# Refining a minibinder against a YpoC-like protein

The target is a YpoC-like domain-containing protein from Metabacillus.

Target sequence: MPNKLQKIPAAFLFPPFDKECEGFITFNETSQLVEVLQDEPFYYDIFFNLNQASSYKPWETPTFVLQEIFEVQRSLIDQIKEGFRSRKPNKDLLIKLLSLFIICLFWLNKQPVKSLDIKGMEIDKLLRKPVNCEERLIFILKKPTQYHAFIQLEQLFIELEKIYVKALALKQLL

Starting binder sequence: SRFLSAAEARPESPEVRVAANGIQYLYRRYREADDQAYARLLKAAAKPQIEEFMAQLPEDSPFYQEGRDLLEELSQ

Predicted starting complex, target first:
């Protein structure tokens, strides 16, 4: 499909993830996964929601995709920490970290993100998740760019990585 | 290790590159782990991936010995 501009579905336009008057996304068939996720973390989930059914579905074979995201988040966390230490936190990086956590959570459970409304996510039904994951995400979403939200999000990522590695060791992601 | 570095340098084999990157990630996390239970879990996750990667190498690959050395390291 050519590089066609598509409107982002309302399911993905919830604070803090909403893109105000520019709620559009472009198909890009040749981009590397990491580059795509750096531009729009929900790229694959959005295009699945738009019924672009012939496209790649990373959640169906998440083993190596999740590893790449865990690499990106480690670098991102280091940058965010430096921002707080210099009293110049980068709000866009914090929202990106939260977005990456959400895709890792759902893709680890072999399903796409269908909505960014916390009530519509049904996190309590996920088999593989950190303890109290939904309540901890609700806490983060109240003030997602504050330091204590970041500390909680960092801890959630640490816990999620351990769950991922356990699933790998038990051969449950193949 | 040279095995992981050489595998990353093969641009025309995307499947090989993805598998090597995955092994490198698990090995790096293993080297960084300060929790013995988690280190054992990382080894358990990495060993099958290394074995599968080696099984896909050409019969005369110079990387077989390096793969065996890595598996031996992770068995300690």
């Amino acid at each position: 499909m050519p590089n066609k501009l598509q409107k982002i579905p309302a399911a993905f336009l919830f604070p803090p993830f909403d893109k105000e008057c520019e709620g559009f996304i472009t198909f890009n068939e040749t981009s590397q996964l990491v580059e795509v996720l750096q531009d729009e973390p929900f790229y694959y989930d959005i295009f699945f929601n738009l019924n672009q059914a012939s496209s790649y579905k990373p959640w169906e074979t998440p083993t190596f995709v999740l590893q790449e995201i865990f690499e990106v988040q480690r670098s991102l966390i280091d940058q965010i920490k430096e921002g707080f230490r210099s009293r110049k936190p980068n709000k866009d990086l914090l929202i990106k970290l939260l977005s990456l956590f959400i895709i890792c959570l759902f893709w680890l459970n072999k399903q796409p993100v269908k909505s960014l409304d916390i009530k519509g996510m049904e996190i309590d039904k996920l088999l593989r998740k950190p303890v109290n994951c939904e309540e901890r995400l609700i806490f983060i979403l109240k003030k997602p760019t504050q330091y204590h939200a970041f500390i909680q999000l960092e801890q959630l990522f640490i816990e999620l990585e351990k769950i991922y590695v356990k699933a790998l060791a038990l051969k449950q992601l193949l | 290790s040279r095995f992981l570095s050489a595998a990353e340098a093969r641009p025309e084999s995307p499947e090989v590159r993805v598998a090597a990157n995955g092994i490198q990630y698990l090995y790096r996390r293993y080297r960084e782990a300060d929790d013995q239970a988690y280190a054992r879990l990382l080894k358990a996750a990495a060993k099958p991936q290394i074995e599968e990667f080696m099984a896909q190498l050409p019969e005369d690959s110079p990387f077989y010995q390096e793969g065996r050395d890595l598996l031996e390291e992770l068995s300690q």

All structures and binding outcomes described here are computed predictions rather than measurements.

## G22L

Gly22, in the binder's second helix, makes only glancing contact with target Phe64 and Gln67. The prediction for G22L: a better binder. Leu22 rests against both target residues, probably filling space that glycine leaves empty, and leucine also favors a helix more than glycine does. Elsewhere, binder Tyr25 gains contacts, while Tyr38 loses its hydrogen bond to target Glu161. This variant becomes the reference, the design on which further substitutions are made and against which they are judged.

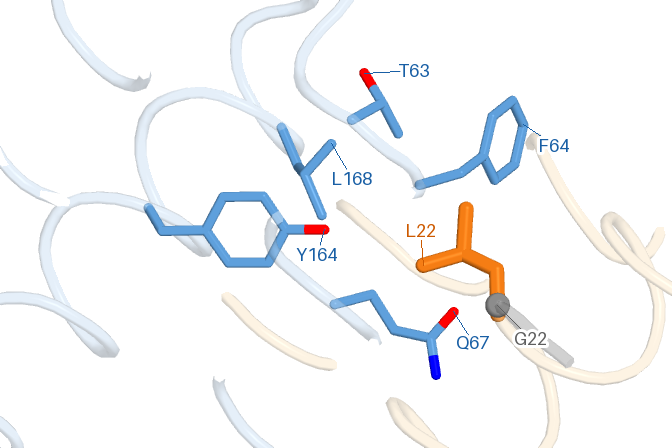
G22L among target Thr63, Phe64, Gln67, Tyr164 and Leu168, with the old side chain gray, the new one orange and target residues blue. These views use one predicted model apiece and draw its polar contacts as dashes; the discussion ignores those that don't recur across predictions.

## Y38L

Tyr38, in the binder's third helix, lies against target Lys162 and Val165. Y38L is predicted to render the binder less potent at binding the target. Leu38 still meets Lys162 but loses Val165, suggesting that the shorter, branched side chain cannot cover the same surface. The reference keeps Tyr38.

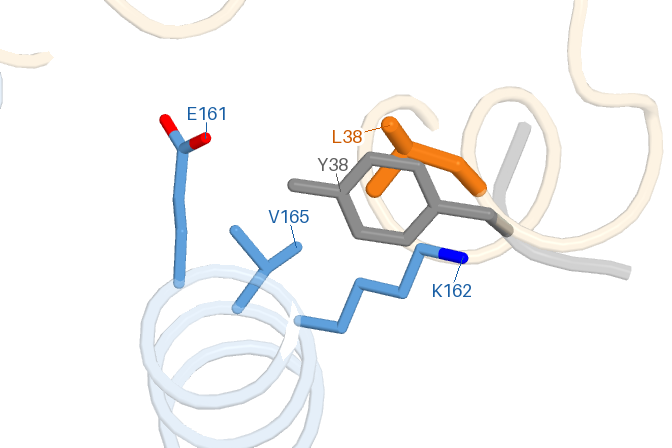
Y38L beside target Glu161, Lys162 and Val165.

## Y38F

The same binder tyrosine, next to target Lys162 and Val165, now becomes phenylalanine. In the Y38F variant, the binder's modelled hold on the target is essentially unchanged. Phe38 retains both contacts and also touches target Glu161. Taken with Y38L, this suggests that the ring matters more than its hydroxyl. The substitution is not carried forward.

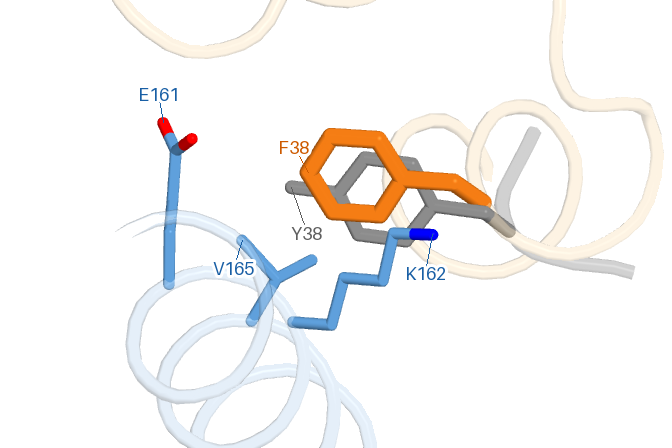
Y38F with target Glu161, Lys162 and Val165.

## E32D/L42A

Glu32, in the binder's second helix, forms a salt bridge with target Arg74, while Leu42, in the third, sits against target Val165. The computed result of E32D/L42A: no appreciable change in binding. Asp32 loses the bridge and Ala42 only grazes Val165, but new salt bridges join binder Arg29 to target Glu71 and binder Asp34 to target Lys162. Either the lost contacts contribute little or the new ones compensate. Neither substitution is kept.

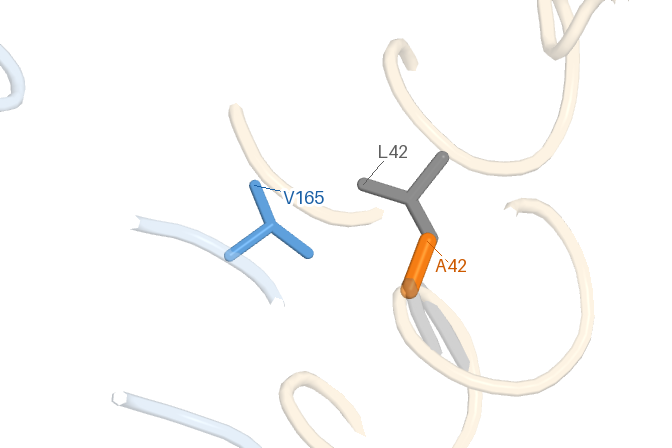
L42A opposite target Val165.

## L41F

Leu41, in the binder's third helix, contacts target Lys166. L41F is expected to render the binder far less potent at binding the target. Phe41 touches target Ala169 as well as Lys166, yet binder Leu22 loses target Gln67, and binder Tyr25 loses target Phe70 and Glu71. Other contacts form, so the bulkier ring may shift how the second helix sits. A local gain in contact need not benefit the whole interface, and Leu41 stays.

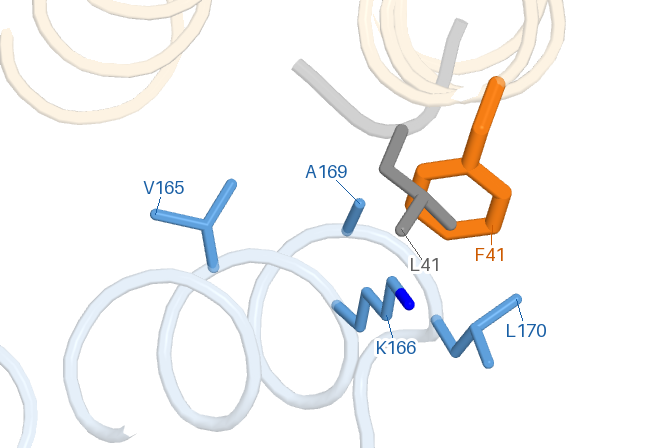
L41F among target Val165, Lys166, Ala169 and Leu170.

## R29D

Arg29, in the binder's second helix, makes a salt bridge with target Glu161 and a hydrogen bond to the backbone of target Phe70. It also lies against target Arg74, despite their like charges. In the R29D variant, the binder's predicted hold is far weaker. No reliable bound arrangement emerges, so new contacts cannot be assigned. Aspartate is probably too short to replace arginine's interactions and may repel Glu161. The reference retains Arg29.

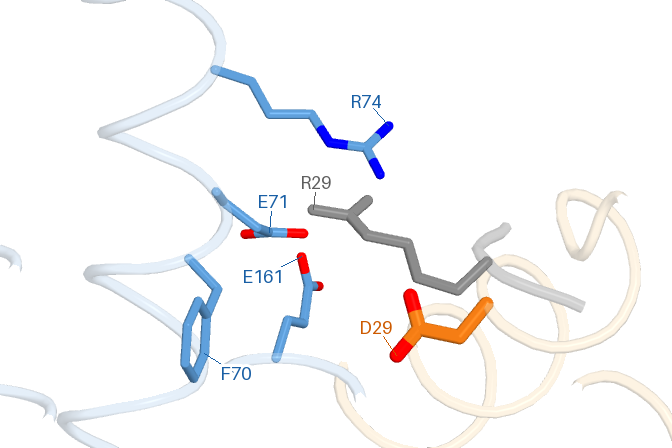
R29D laid onto the reference's pose, with target Phe70, Glu71, Arg74 and Glu161.

## Y25R/E32K

Both positions lie in the binder's second helix. Tyr25 nestles among target Gln67, Phe70, Glu71, Glu161 and Tyr164 and hydrogen-bonds to Glu161, while Glu32 pairs with target Arg74. The prediction for Y25R/E32K: a much worse binder.

Arg25 keeps only Gln67 and Glu71, Lys32 finds no lasting partner, and binder Arg28 loses its salt bridge to target Glu71. Losing the ring's fit and placing positive charge near Arg74 are both plausible causes, but this variant cannot separate them. Both substitutions are dropped.

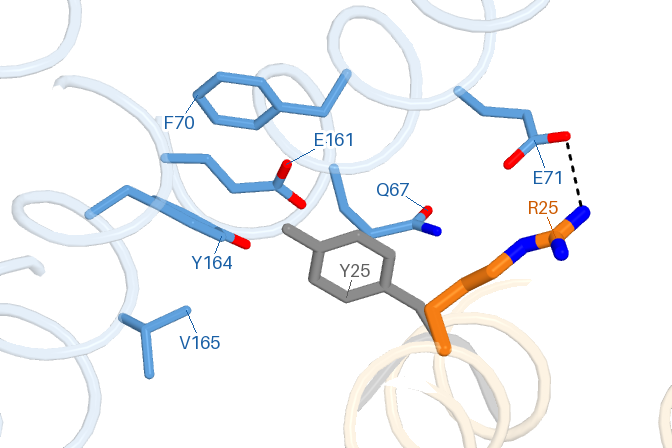
Y25R among target Gln67, Phe70, Glu71, Glu161, Tyr164 and Val165.

## A44P

Ala44, in the binder's third helix, just brushes target Ala169. A44P is predicted to render the binder far less potent at binding the target. The variant cannot be placed on the target with confidence. Proline lacks the backbone amide hydrogen used in helical hydrogen bonding, so it probably distorts the helix that presents binder Leu41 and Ala45. Ala44 remains.

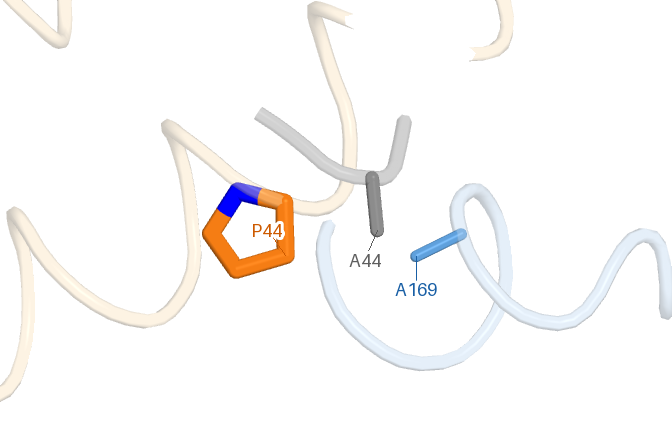
A44P near target Ala169.

## P48V/S61H

Pro48, in the binder's third helix, lightly touches target Lys171, whereas binder Ser61 lies in a loop with no persistent target contact. In the P48V/S61H variant, the binder's modelled hold on the target is stronger.

Val48 settles against target Ala169 and Lys171, while His61 stays unengaged. Binder Leu26 regains contact with target Leu168, and binder Tyr38 recovers its hydrogen bond to target Glu161. Better packing or a more regular helix at position 48 could explain the gain, although neither substitution is tested alone. Both join G22L in the new reference.

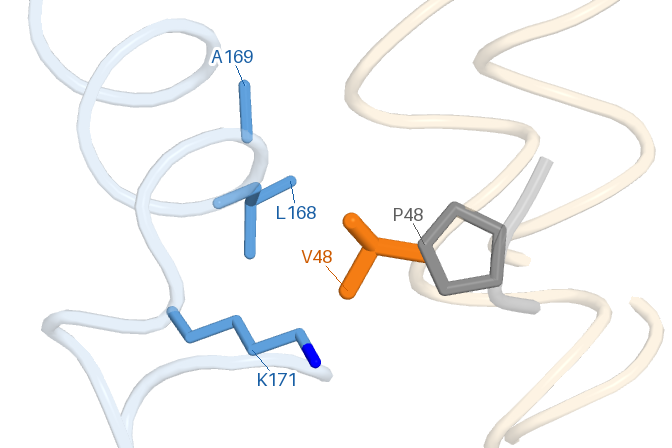
P48V beside target Leu168, Ala169 and Lys171.

## V18G/A19S

Val18 and Ala19, in the binder's second helix, both rest against target Phe64. The expected effect of V18G/A19S: no real change in binding. Gly18 scarcely reaches the ring, but Ser19 maintains contact, and binder Leu22 adds contact with target Leu168. Neighboring residues may cover Phe64 well enough to make the valine dispensable. The reference is unchanged.

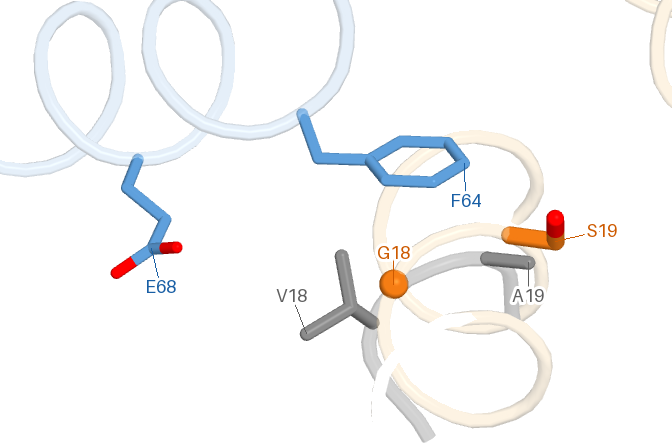
V18G/A19S with target Phe64 and Glu68.

## A33T

Ala33 sits in the loop between the binder's second and third helices and has no stable contact with the target. A33T is computed to render the binder far less potent at binding the target. Thr33 also lacks a target partner, so its own contacts do not explain the result. Farther away, binder Leu22 exchanges target Phe64 and Gln67 for Leu168, and binder Tyr25 loses target Glu71. The branched threonine may alter the loop and thereby reposition the helices. Ala33 is retained.

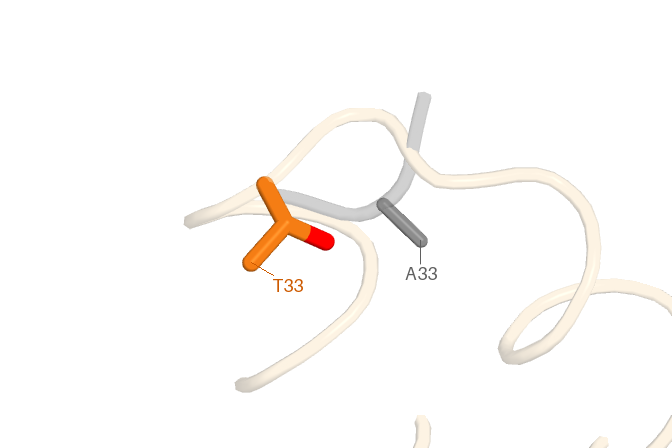
A33T, with no target residue near enough to be drawn.

## V18G/Y38F

Binder Val18 touches target Phe64. Binder Tyr38 lies across target Lys162 and Val165 and, in this reference, hydrogen-bonds to target Glu161. In the V18G/Y38F variant, the predicted hold is about the same. Gly18 gives up most of its contact, while Phe38 loses the hydrogen bond but still touches Glu161, Lys162 and Val165. The hydroxyl again seems optional, though a new salt bridge from binder Asp35 to target Lys162 may offset a loss. Neither substitution is adopted.

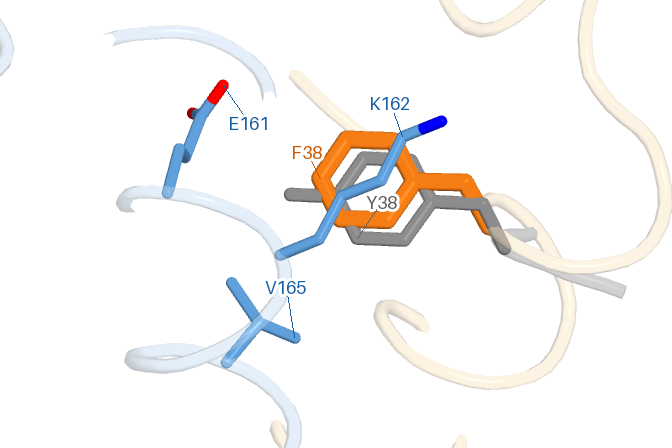
Y38F alongside target Glu161, Lys162 and Val165.

## R29Y/A45L

Binder Arg29 pairs with target Glu161 and lies along target Arg74. Ala45, in the binder's third helix, fits against target Leu168 and Ala169. The prediction for R29Y/A45L: a far worse binder. The modelled complex is too uncertain for its contacts to be read. Tyrosine cannot supply the salt bridge, and leucine may crowd a space suited to alanine, so either or both could be responsible. The reference stands.

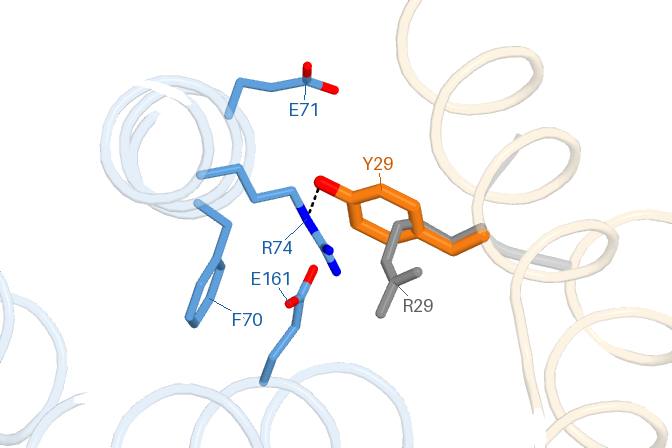
R29Y with target Phe70, Glu71, Arg74 and Glu161.

## D35Y/A45R

Asp35, in the loop before the binder's third helix, makes marginal contact with target Lys162, and binder Ala45 meets target Leu168 and Ala169. D35Y/A45R is expected to render the binder much less potent at binding the target. Tyr35 leans on Lys162 and Arg45 keeps Leu168, but both Arg45 and binder Val48 are out of contact with Ala169. A long, charged side chain may fit this nonpolar patch poorly, although the loop substitution could also contribute. Neither is kept.

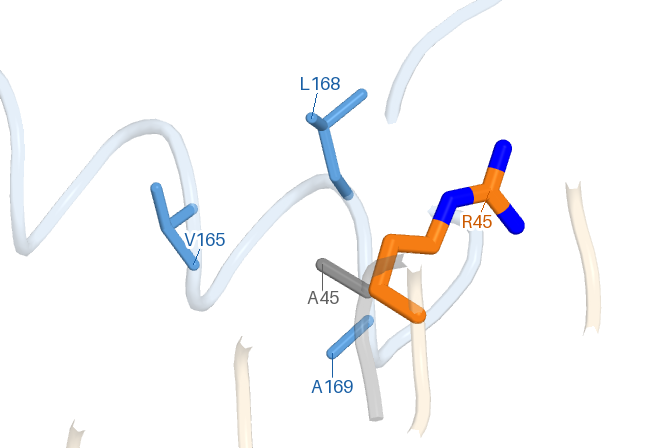
A45R beside target Val165, Leu168 and Ala169.

## Q49R/E51R

In the binder's third helix, Gln49 skims target Thr63, Phe64 and Leu168, while Glu51 has no consistent target partner. In the Q49R/E51R variant, the binder's computed hold is practically unchanged. Arg49 lies against Phe64, and Arg51 remains free of the target. These peripheral positions probably leave room for the new charges to stay in water. The pair is not carried forward.

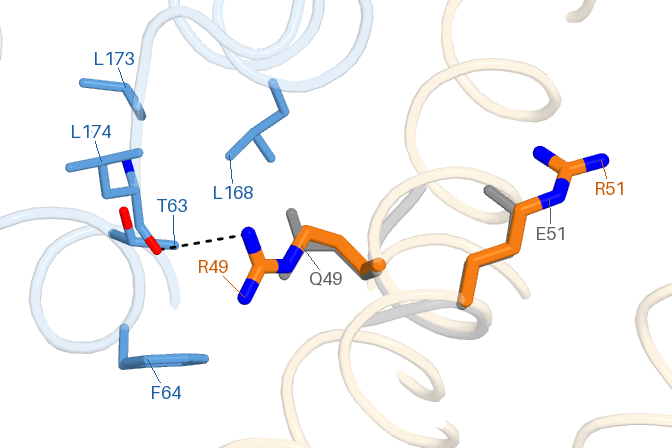
Q49R/E51R with target Thr63, Phe64, Leu168, Leu173 and Leu174.

## L42N

Leu42, in the binder's third helix, makes a nonpolar contact with target Val165. The modelled result of L42N: a worse binder. Asn42 still touches Val165, but binder Arg29 and Tyr38 lose their polar bonds to target Glu161, and binder Glu32 loses its bridge to target Arg74. Because alanine is tolerated here in E32D/L42A, the likelier cost is burying a polar amide rather than losing bulk. Leu42 stays.

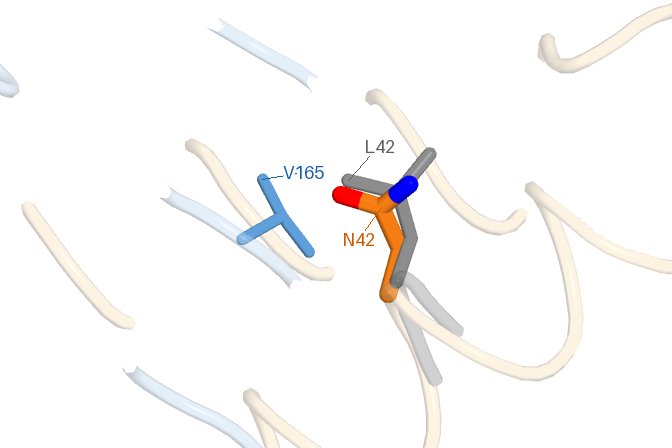
L42N opposite target Val165.

## A6N

Ala6, in the binder's first helix, makes no sustained contact with the target. A6N is predicted to leave the binder neither more nor less potent at binding the target. Asn6 likewise stays out of the interface, which probably explains the tolerance. A salt bridge appears between binder Asp35 and target Lys162 without evident benefit, and the substitution is not adopted.

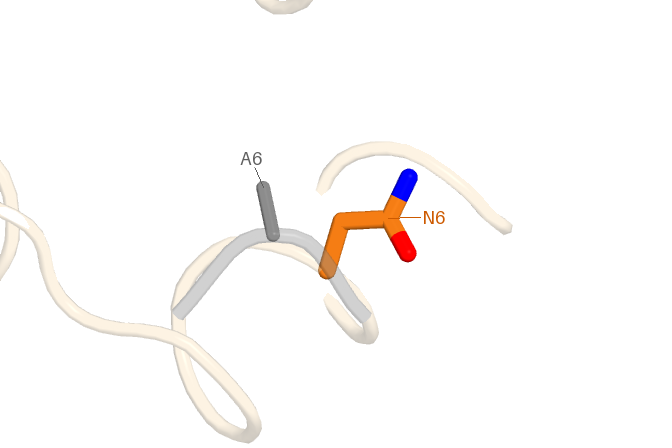
A6N, with no target residue close enough to show.

## G22L/P48V/S61H

The best design overall carries G22L/P48V/S61H. It is predicted to bind far better than the starting design, and its interface is modelled with confidence.

Final binder sequence: SRFLSAAEARPESPEVRVAANLIQYLYRRYREADDQAYARLLKAAAKVQIEEFMAQLPEDHPFYQEGRDLLEELSQ

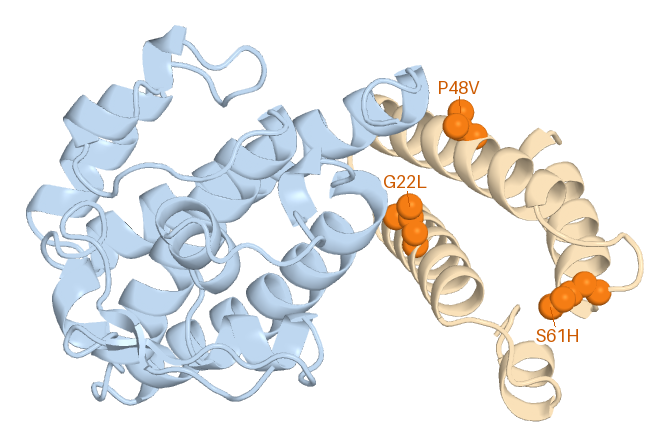
The whole final complex, with the target pale blue, the binder pale orange and the side chains of G22L/P48V/S61H as orange spheres.

The predictions favor a binder whose second and third helices cover target Phe64, Val165, Leu168 and Ala169 with suitably sized nonpolar side chains. On the binder, Leu22 has the most direct support, alongside Leu41, a nonpolar residue at 42 and an aromatic ring at 38. A small residue at 45 and valine at 48 also appear favored, though that evidence comes from paired substitutions.

Around target Glu71, Arg74 and Glu161, the predictions favor keeping binder Arg29 and probably Tyr25, which both bond to Glu161. Binder positions 6, 18, 19, 49 and 51 tolerate the substitutions tried. The changes to avoid are negative charge at 29, a bulky ring at 41, a polar amide at 42, proline at 44 and threonine at 33, a loop position that appears to matter without touching the target.